Researcher: The target is a Uma2 family endonuclease from Bacteroidota: MKNISRILSPPRTAMEVFNLLPEGTLSEVVDNILYMSPAASHEHQRISRILLTQMHIFIEKKKLGEVFNAPLDVLLDKENAFQPDIIFISKENKGKLIPGGGFEGVPDLVIEILSSFNKNHDLVKKKKVYEQVGVKEYWVIDPVTRKARGFTLDNNAFQSLSVIIGKVKSNLLRKTFNF

The starting minibinder is: MKKRFKGYVSLVAEDEDGDPGAYRVYVLEDADVVVTDDEIVAESADETVRAPSEDLVMAWAQVPTDEGPQVATIFERDPDGESRIYLDFDIPEE

Co-folded model of the target and the binder:
Amino acid sequence: MKNISRILSPPRTAMEVFNLLPEGTLSEVVDNILYMSPAASHEHQRISRILLTQMHIFIEKKKLGEVFNAPLDVLLDKENAFQPDIIFISKENKGKLIPGGGFEGVPDLVIEILSSFNKNHDLVKKKKVYEQVGVKEYWVIDPVTRKARGFTLDNNAFQSLSVIIGKVKSNLLRKTFNF
Amino acid sequence: MKKRFKGYVSLVAEDEDGDPGAYRVYVLEDADVVVTDDEIVAESADETVRAPSEDLVMAWAQVPTDEGPQVATIFERDPDGESRIYLDFDIPEE
Repeated sequence: MKNISRILSPPRTAMEVFNLLPEGTLSEVVDNILYMSPAASHEHQRISRILLTQMHIFIEKKKLGEVFNAPLDVLLDKENAFQPDIIFISKENKGKLIPGGGFEGVPDLVIEILSSFNKNHDLVKKKKVYEQVGVKEYWVIDPVTRKARGFTLDNNAFQSLSVIIGKVKSNLLRKTFNF
Repeated sequence: MKKRFKGYVSLVAEDEDGDPGAYRVYVLEDADVVVTDDEIVAESADETVRAPSEDLVMAWAQVPTDEGPQVATIFERDPDGESRIYLDFDIPEE
């Protein structure tokens, strides 16, 4: 609705720019900085597909909610619009799926698969935002080493889970997914 | 090509000293703007921004006219990585 209010002047913020970019642009806004990235590598895509398939089957069978993969805009707040590799949205989630668009709200679980392009910086900045907005469980995967680092939200702060090779052992879903 | 105008401009360009792939929105009001094939240079009372086309993603300008402010895209990088610097509103050329 608000993006149709016509921008009558040049944009002033990264979020305003983000809303003007062509559909399908691989971009994110992290604390009012615009990030643009190349397409994912085949290693990245393979891991995403393997995890997404397992999660979809499990979540559908258990009727727990819905899972989505990138690219999909996730509007976390006024200064943060991400395109996470995989998100889980529970049935109890208060967010809103926008017809023809992305998701406004906070996913319950997020998986990010690192790229060589933004590996070192996205780990710190995006993790902080996910923690602040209340993501319940967050996983970061290095596609080269296959190390998976998990975090679970406890008392408004992420607590580290064990680092595991080739597995996402989800506390939230009480299920291990292999890749 | 070389075009010059005064106006309000927004430039989406590489974040100075930032991460690869990070872009900042630079906003300059009442700026003296010079657009060439290779770059946009915008200068206001308080700052100057020089943005080579390789550092740009998009840029917009608002220029006063007799019929009110006109807003246009003056730089755009398409999905294939090709870039264009253009003006699609009437301004004096030098």

Modeller: All structures and binding effects here are computational predictions, not experimental measurements.

Researcher: How do you rate the binder mutations V to I at position 27, A to V at 61 and V to E at 71 for affinity?

Modeller: Strongly negative, most likely. Binder V27 rests against target R12, A61 grazes target P10, and V71 covers target S9 and P10. The variant has no reliable pose. Charge may suit that proline surface poorly, but no mutation is isolated.

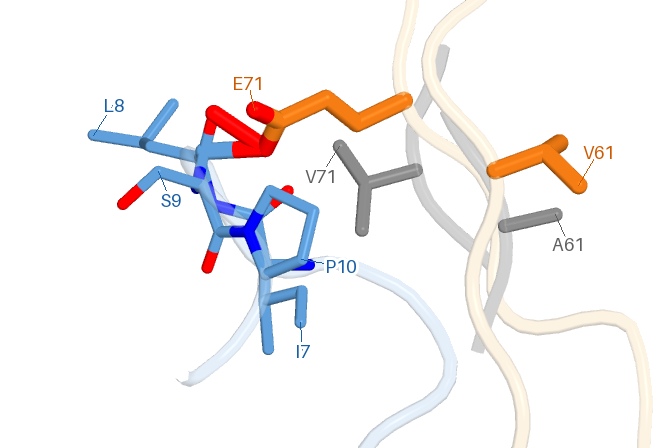
V to E at 71 and A to V at 61 near target S9 and P10, with old side chains gray, new ones orange and target residues blue. Dashes in these pictures mark polar contacts in a single prediction; the text counts only contacts that most of the models share.

Researcher: Should P to R at position 20, Y to F at 23 and V to E at 27 improve the binder?

Modeller: No, expect a steep decline. Binder P20 brushes target F117, V27 meets target R12, and Y23 lies against target L34 and M36. With no dependable placement for the variant, the cause is unclear.

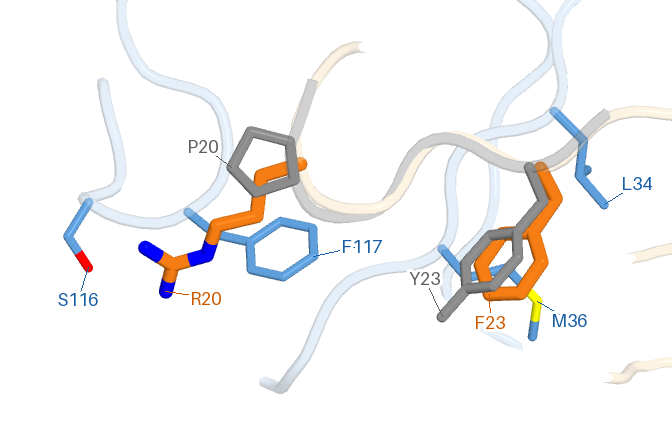
Y to F at 23 and P to R at 20 near target L34, M36 and F117.

Researcher: Would A to L at position 22 alone loosen its grip?

Modeller: Yes, its predicted grip loosens greatly, and no clear pose remains. Binder A22 sits against target Y35, between two residues that hydrogen-bond to the target backbone. Branched leucine may disturb that pairing.

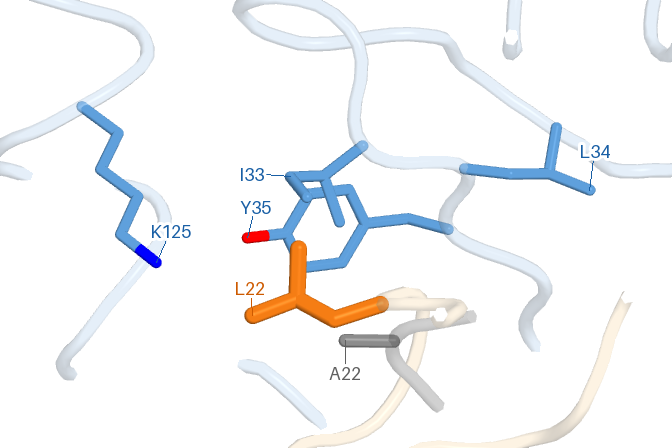
A to L at 22, overlaid on the earlier pose, near target I33 and Y35.

Researcher: How does G to A at position 7 rate?

Modeller: Positive, most likely, and this becomes the parent sequence. Neither residue steadily touches the target, so alanine may act by stiffening the first strand. Binder Y8 and Q70 gain contacts with target S9 and I4, and binder V71 pairs backbones with target S5, although binder W60 leaves target P10.

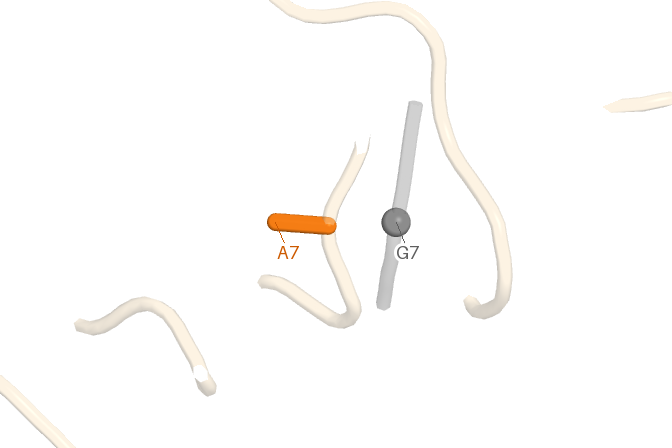
G to A at 7, with no target residue close enough to draw.

Researcher: Should we expect improvement from Y to W at position 8, S to L at 10 and V to A at 25?

Modeller: No, expect a large decline, without a settled pose. Binder Y8 hydrogen-bonds to target R12, and binder S10 to the backbone of target P11. Binder V25 nestles against target R12, T13, A14 and V17. Removing the hydroxyls or shrinking the valine could each hurt.

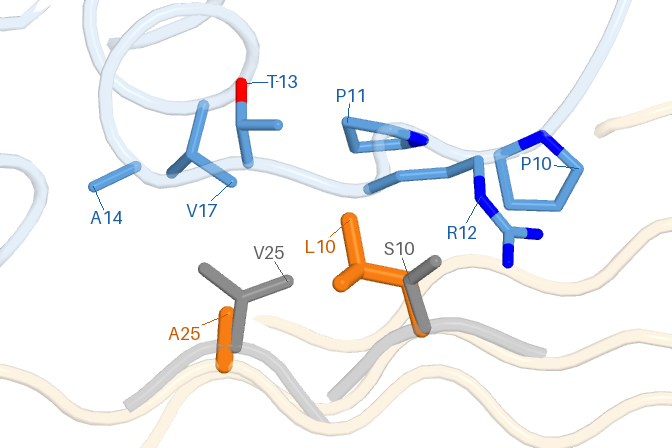
V to A at 25 and S to L at 10, overlaid on the parent pose, near target P11 and V17.

Researcher: Would it lose grip with G to N at position 21?

Modeller: No, its modelled grip stays about the same, so the parent keeps glycine. The hydrogen bond to target M36 uses backbone atoms and survives, though binder D19 loses its salt bridge to target K125.

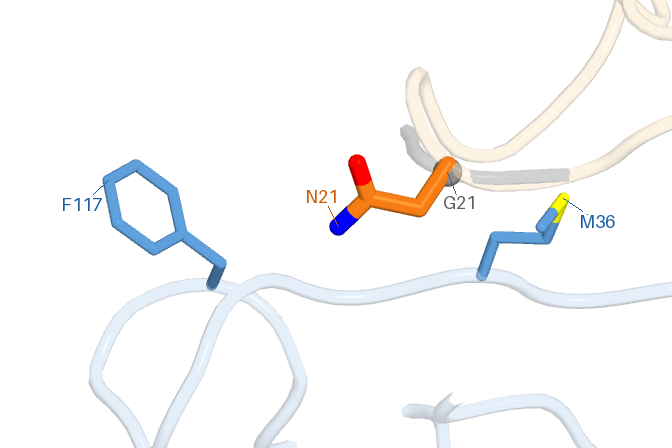
G to N at 21 near target M36 and F117.

Researcher: Rate Y to F at position 8, Y to F at 23 and V to P at 27.

Modeller: Positive, by prediction, and all three enter the parent sequence. Binder F8 trades a hydrogen bond to target R12 for packing against it, and binder P27 touches that arginine too. Binder F23 stops packing against target L34 but keeps their backbone bond. Both hydroxyls seem dispensable, though the credit cannot be divided.

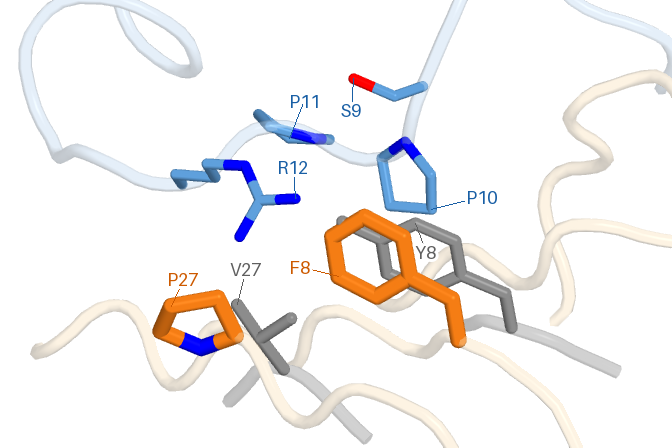
Y to F at 8 and V to P at 27 near target P10 and R12.

Researcher: Would V to R at position 71 improve it?

Modeller: No, expect no meaningful change, and valine stays. Arginine gives up the backbone bond to target S5 and packing against target I7, S9 and P10, while binder W60 regains P10. The valine's contacts appear nonessential.

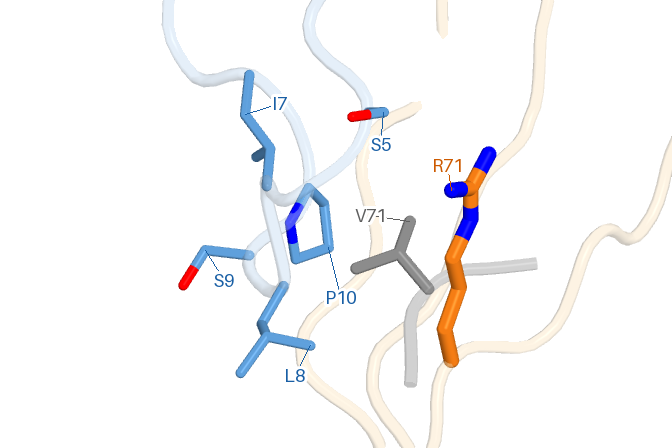
V to R at 71 near target S5, I7, S9 and P10.

Researcher: Would G to Y at position 21, A to M at 22 and F to D at 23 cost it grip?

Modeller: Yes, its computed grip loosens sharply, leaving no convincing pose. This stretch pairs with the backbone of target L34 and M36. Aspartate is a poor strand former and a poor partner for methionine, but the other bulky replacements may also contribute.

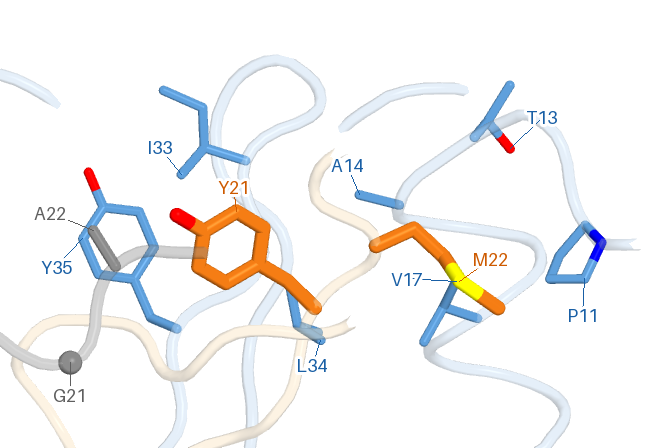
A to M at 22 and G to Y at 21, overlaid on the parent pose, with target L34 and Y35.

Researcher: How does G to N at position 21 rate in the current parent?

Modeller: Null, most likely, so glycine remains. The backbone bond to target M36 again holds, while binder D19 loses target K125 and binder Q62 loses its hydrogen bond to target L8.

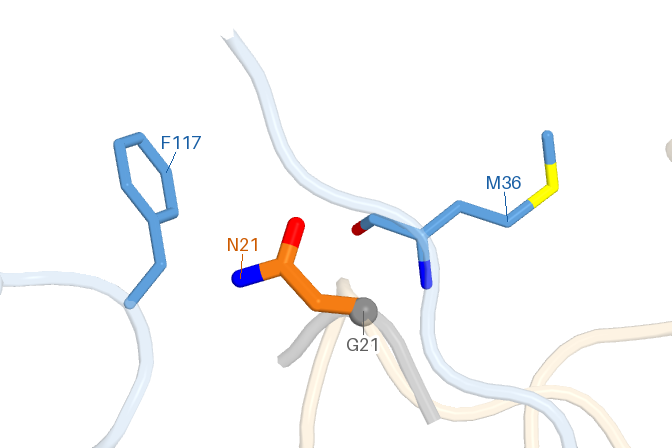
G to N at 21 beside target M36 and F117.

Researcher: Should V to M at position 12, P to V at 20 and W to Y at 60 help?

Modeller: No, expect a large decline. Binder M12 only grazes target V17, where valine packs, and position 20 remains peripheral. Binder Y60 touches target P10 and P11 but lacks tryptophan's contacts with V17 and L20. Poorer coverage of this hydrophobic helix face may be responsible.

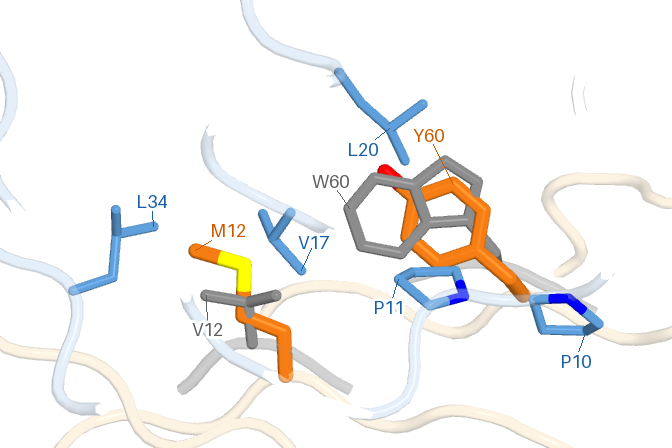
W to Y at 60 and V to M at 12 near target P11, V17 and L20.

Researcher: Would D to E at position 19, A to E at 22 and V to L at 57 weaken its hold?

Modeller: No, its predicted grip tightens, and all three are carried forward. Binder E22 touches target I33, hydrogen-bonds to target Y35 and takes over the salt bridge to target K125. Position 19 disengages, losing target H121 but escaping the like charge of target D122. Binder L57 packs more fully against target M36. Any of these could help.

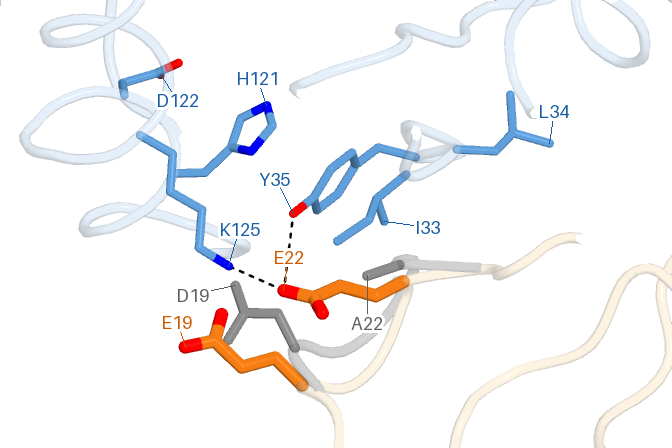
A to E at 22 and D to E at 19 near target Y35, D122 and K125.

Researcher: What is your rating for E to A at position 22, F to Y at 23 and W to V at 60?

Modeller: Null, most likely, and the parent stands. Binder A22 loses glutamate's polar bonds, while Y23 keeps phenylalanine's contacts. Binder V60 meets target I7, P10 and P11, leaving V17 and L20. The contacts do not explain why these losses are tolerated.

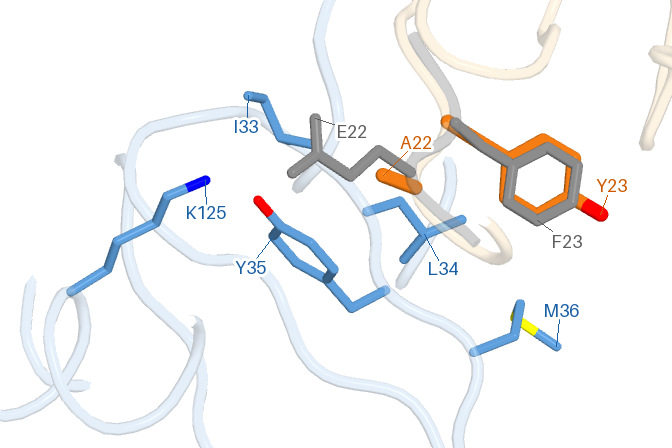
E to A at 22 and F to Y at 23 near target Y35, M36 and K125.

Researcher: Should S to V at position 10, F to L at 23 and A to P at 61 improve things?

Modeller: No, expect a severe decline, with no trustworthy pose. Valine lacks serine's hydroxyl for bonding to target P11, leucine replaces the ring against target M36, and proline may distort its strand. Their effects cannot be separated.

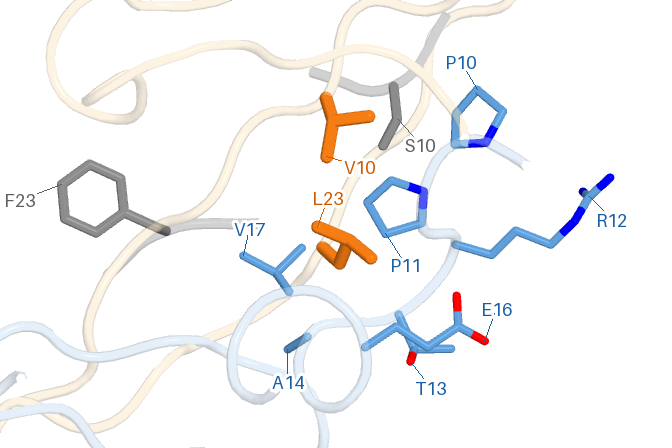
F to L at 23 and S to V at 10, overlaid on the parent pose, with target P11 and V17.

Researcher: Would it lose grip with E to D at position 19, A to I at 72 and Y to K at 86?

Modeller: No, its modelled grip tightens, making this the parent sequence. Binder D19 joins E22 in pairing with target K125, although E22 lets go of target Y35. Binder I72 and K86 make no steady contact, giving up target N3. The added salt bridge is a plausible but unproven cause.

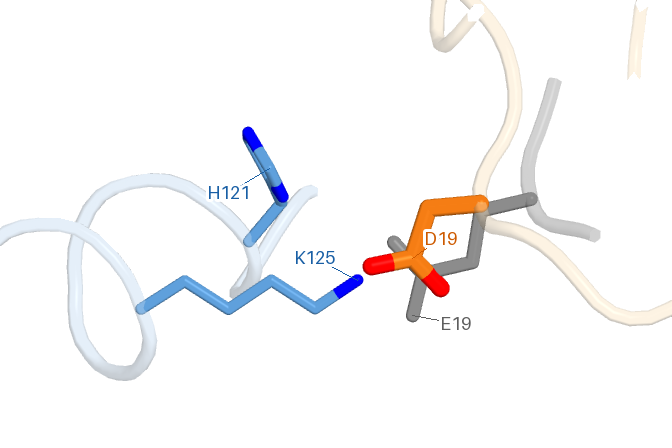
E to D at 19 near target H121 and K125.

Researcher: Rate R to M at position 24, P to L at 27 and Q to L at 70.

Modeller: Strongly negative, most likely. Binder R24 leans on target I33 and binder P27 on target R12, while Q70 has no steady partner. The variant cannot be placed reliably, so the reason stays open.

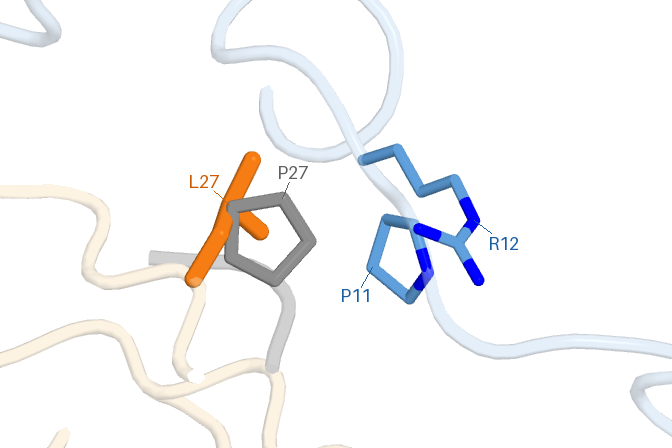
P to L at 27 near target P11 and R12.

Researcher: Would V to Y at position 12, D to H at 19 and A to S at 61 improve the binder?

Modeller: No, expect a major decline and an uncertain pose. Tyrosine may crowd target V17, and histidine removes a negative charge facing target K125. Binder A61 only skims target P10.

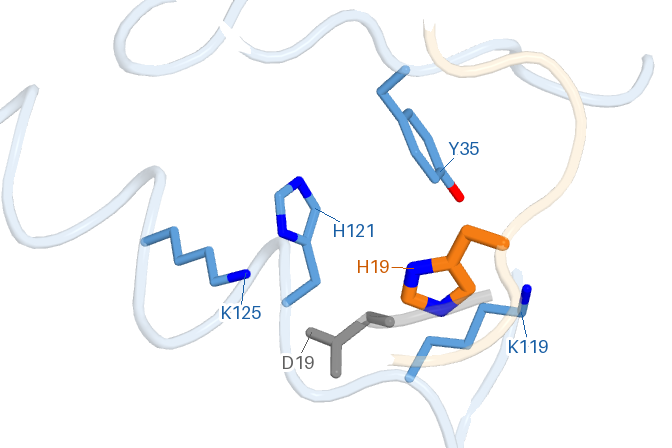
D to H at 19, overlaid on the parent pose, near target H121 and K125.

Researcher: Which design is best overall?

Modeller: The parent from step 15, predicted to be far better than the start: MKKRFKAFVSLVAEDEDGDPGEFRVYPLEDADVVVTDDEIVAESADETVRAPSEDLLMAWAQVPTDEGPQVITIFERDPDGESRIKLDFDIPEE

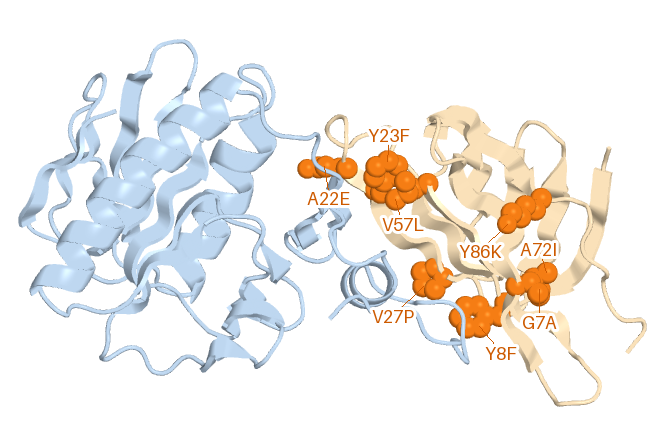
The final complex, target pale blue and binder pale orange, with side chains that differ from the start as orange spheres.

Researcher: What does this target want from a binder?

Modeller: The predictions favor backbone pairing from binder positions 21 and 23 to target M36 and L34, with hydrophobic F23 and L57 against the methionine, and acidic D19 and E22 facing target K125. Binder F8, P27 and acidic E29 surround target R12, while the small, polar binder S10 bonds to target P11. Nonpolar binder V12, V25 and W60 cover the helix around target V17, though valine at 60 is tolerated in one combination. Alanine at binder position 7 appears to help indirectly.

They disfavor leucine at binder position 22. With less certainty, because these mutations come in groups, they also argue against losing the hydroxyl at 10, enlarging 12, placing an acid at 23 or shrinking 25.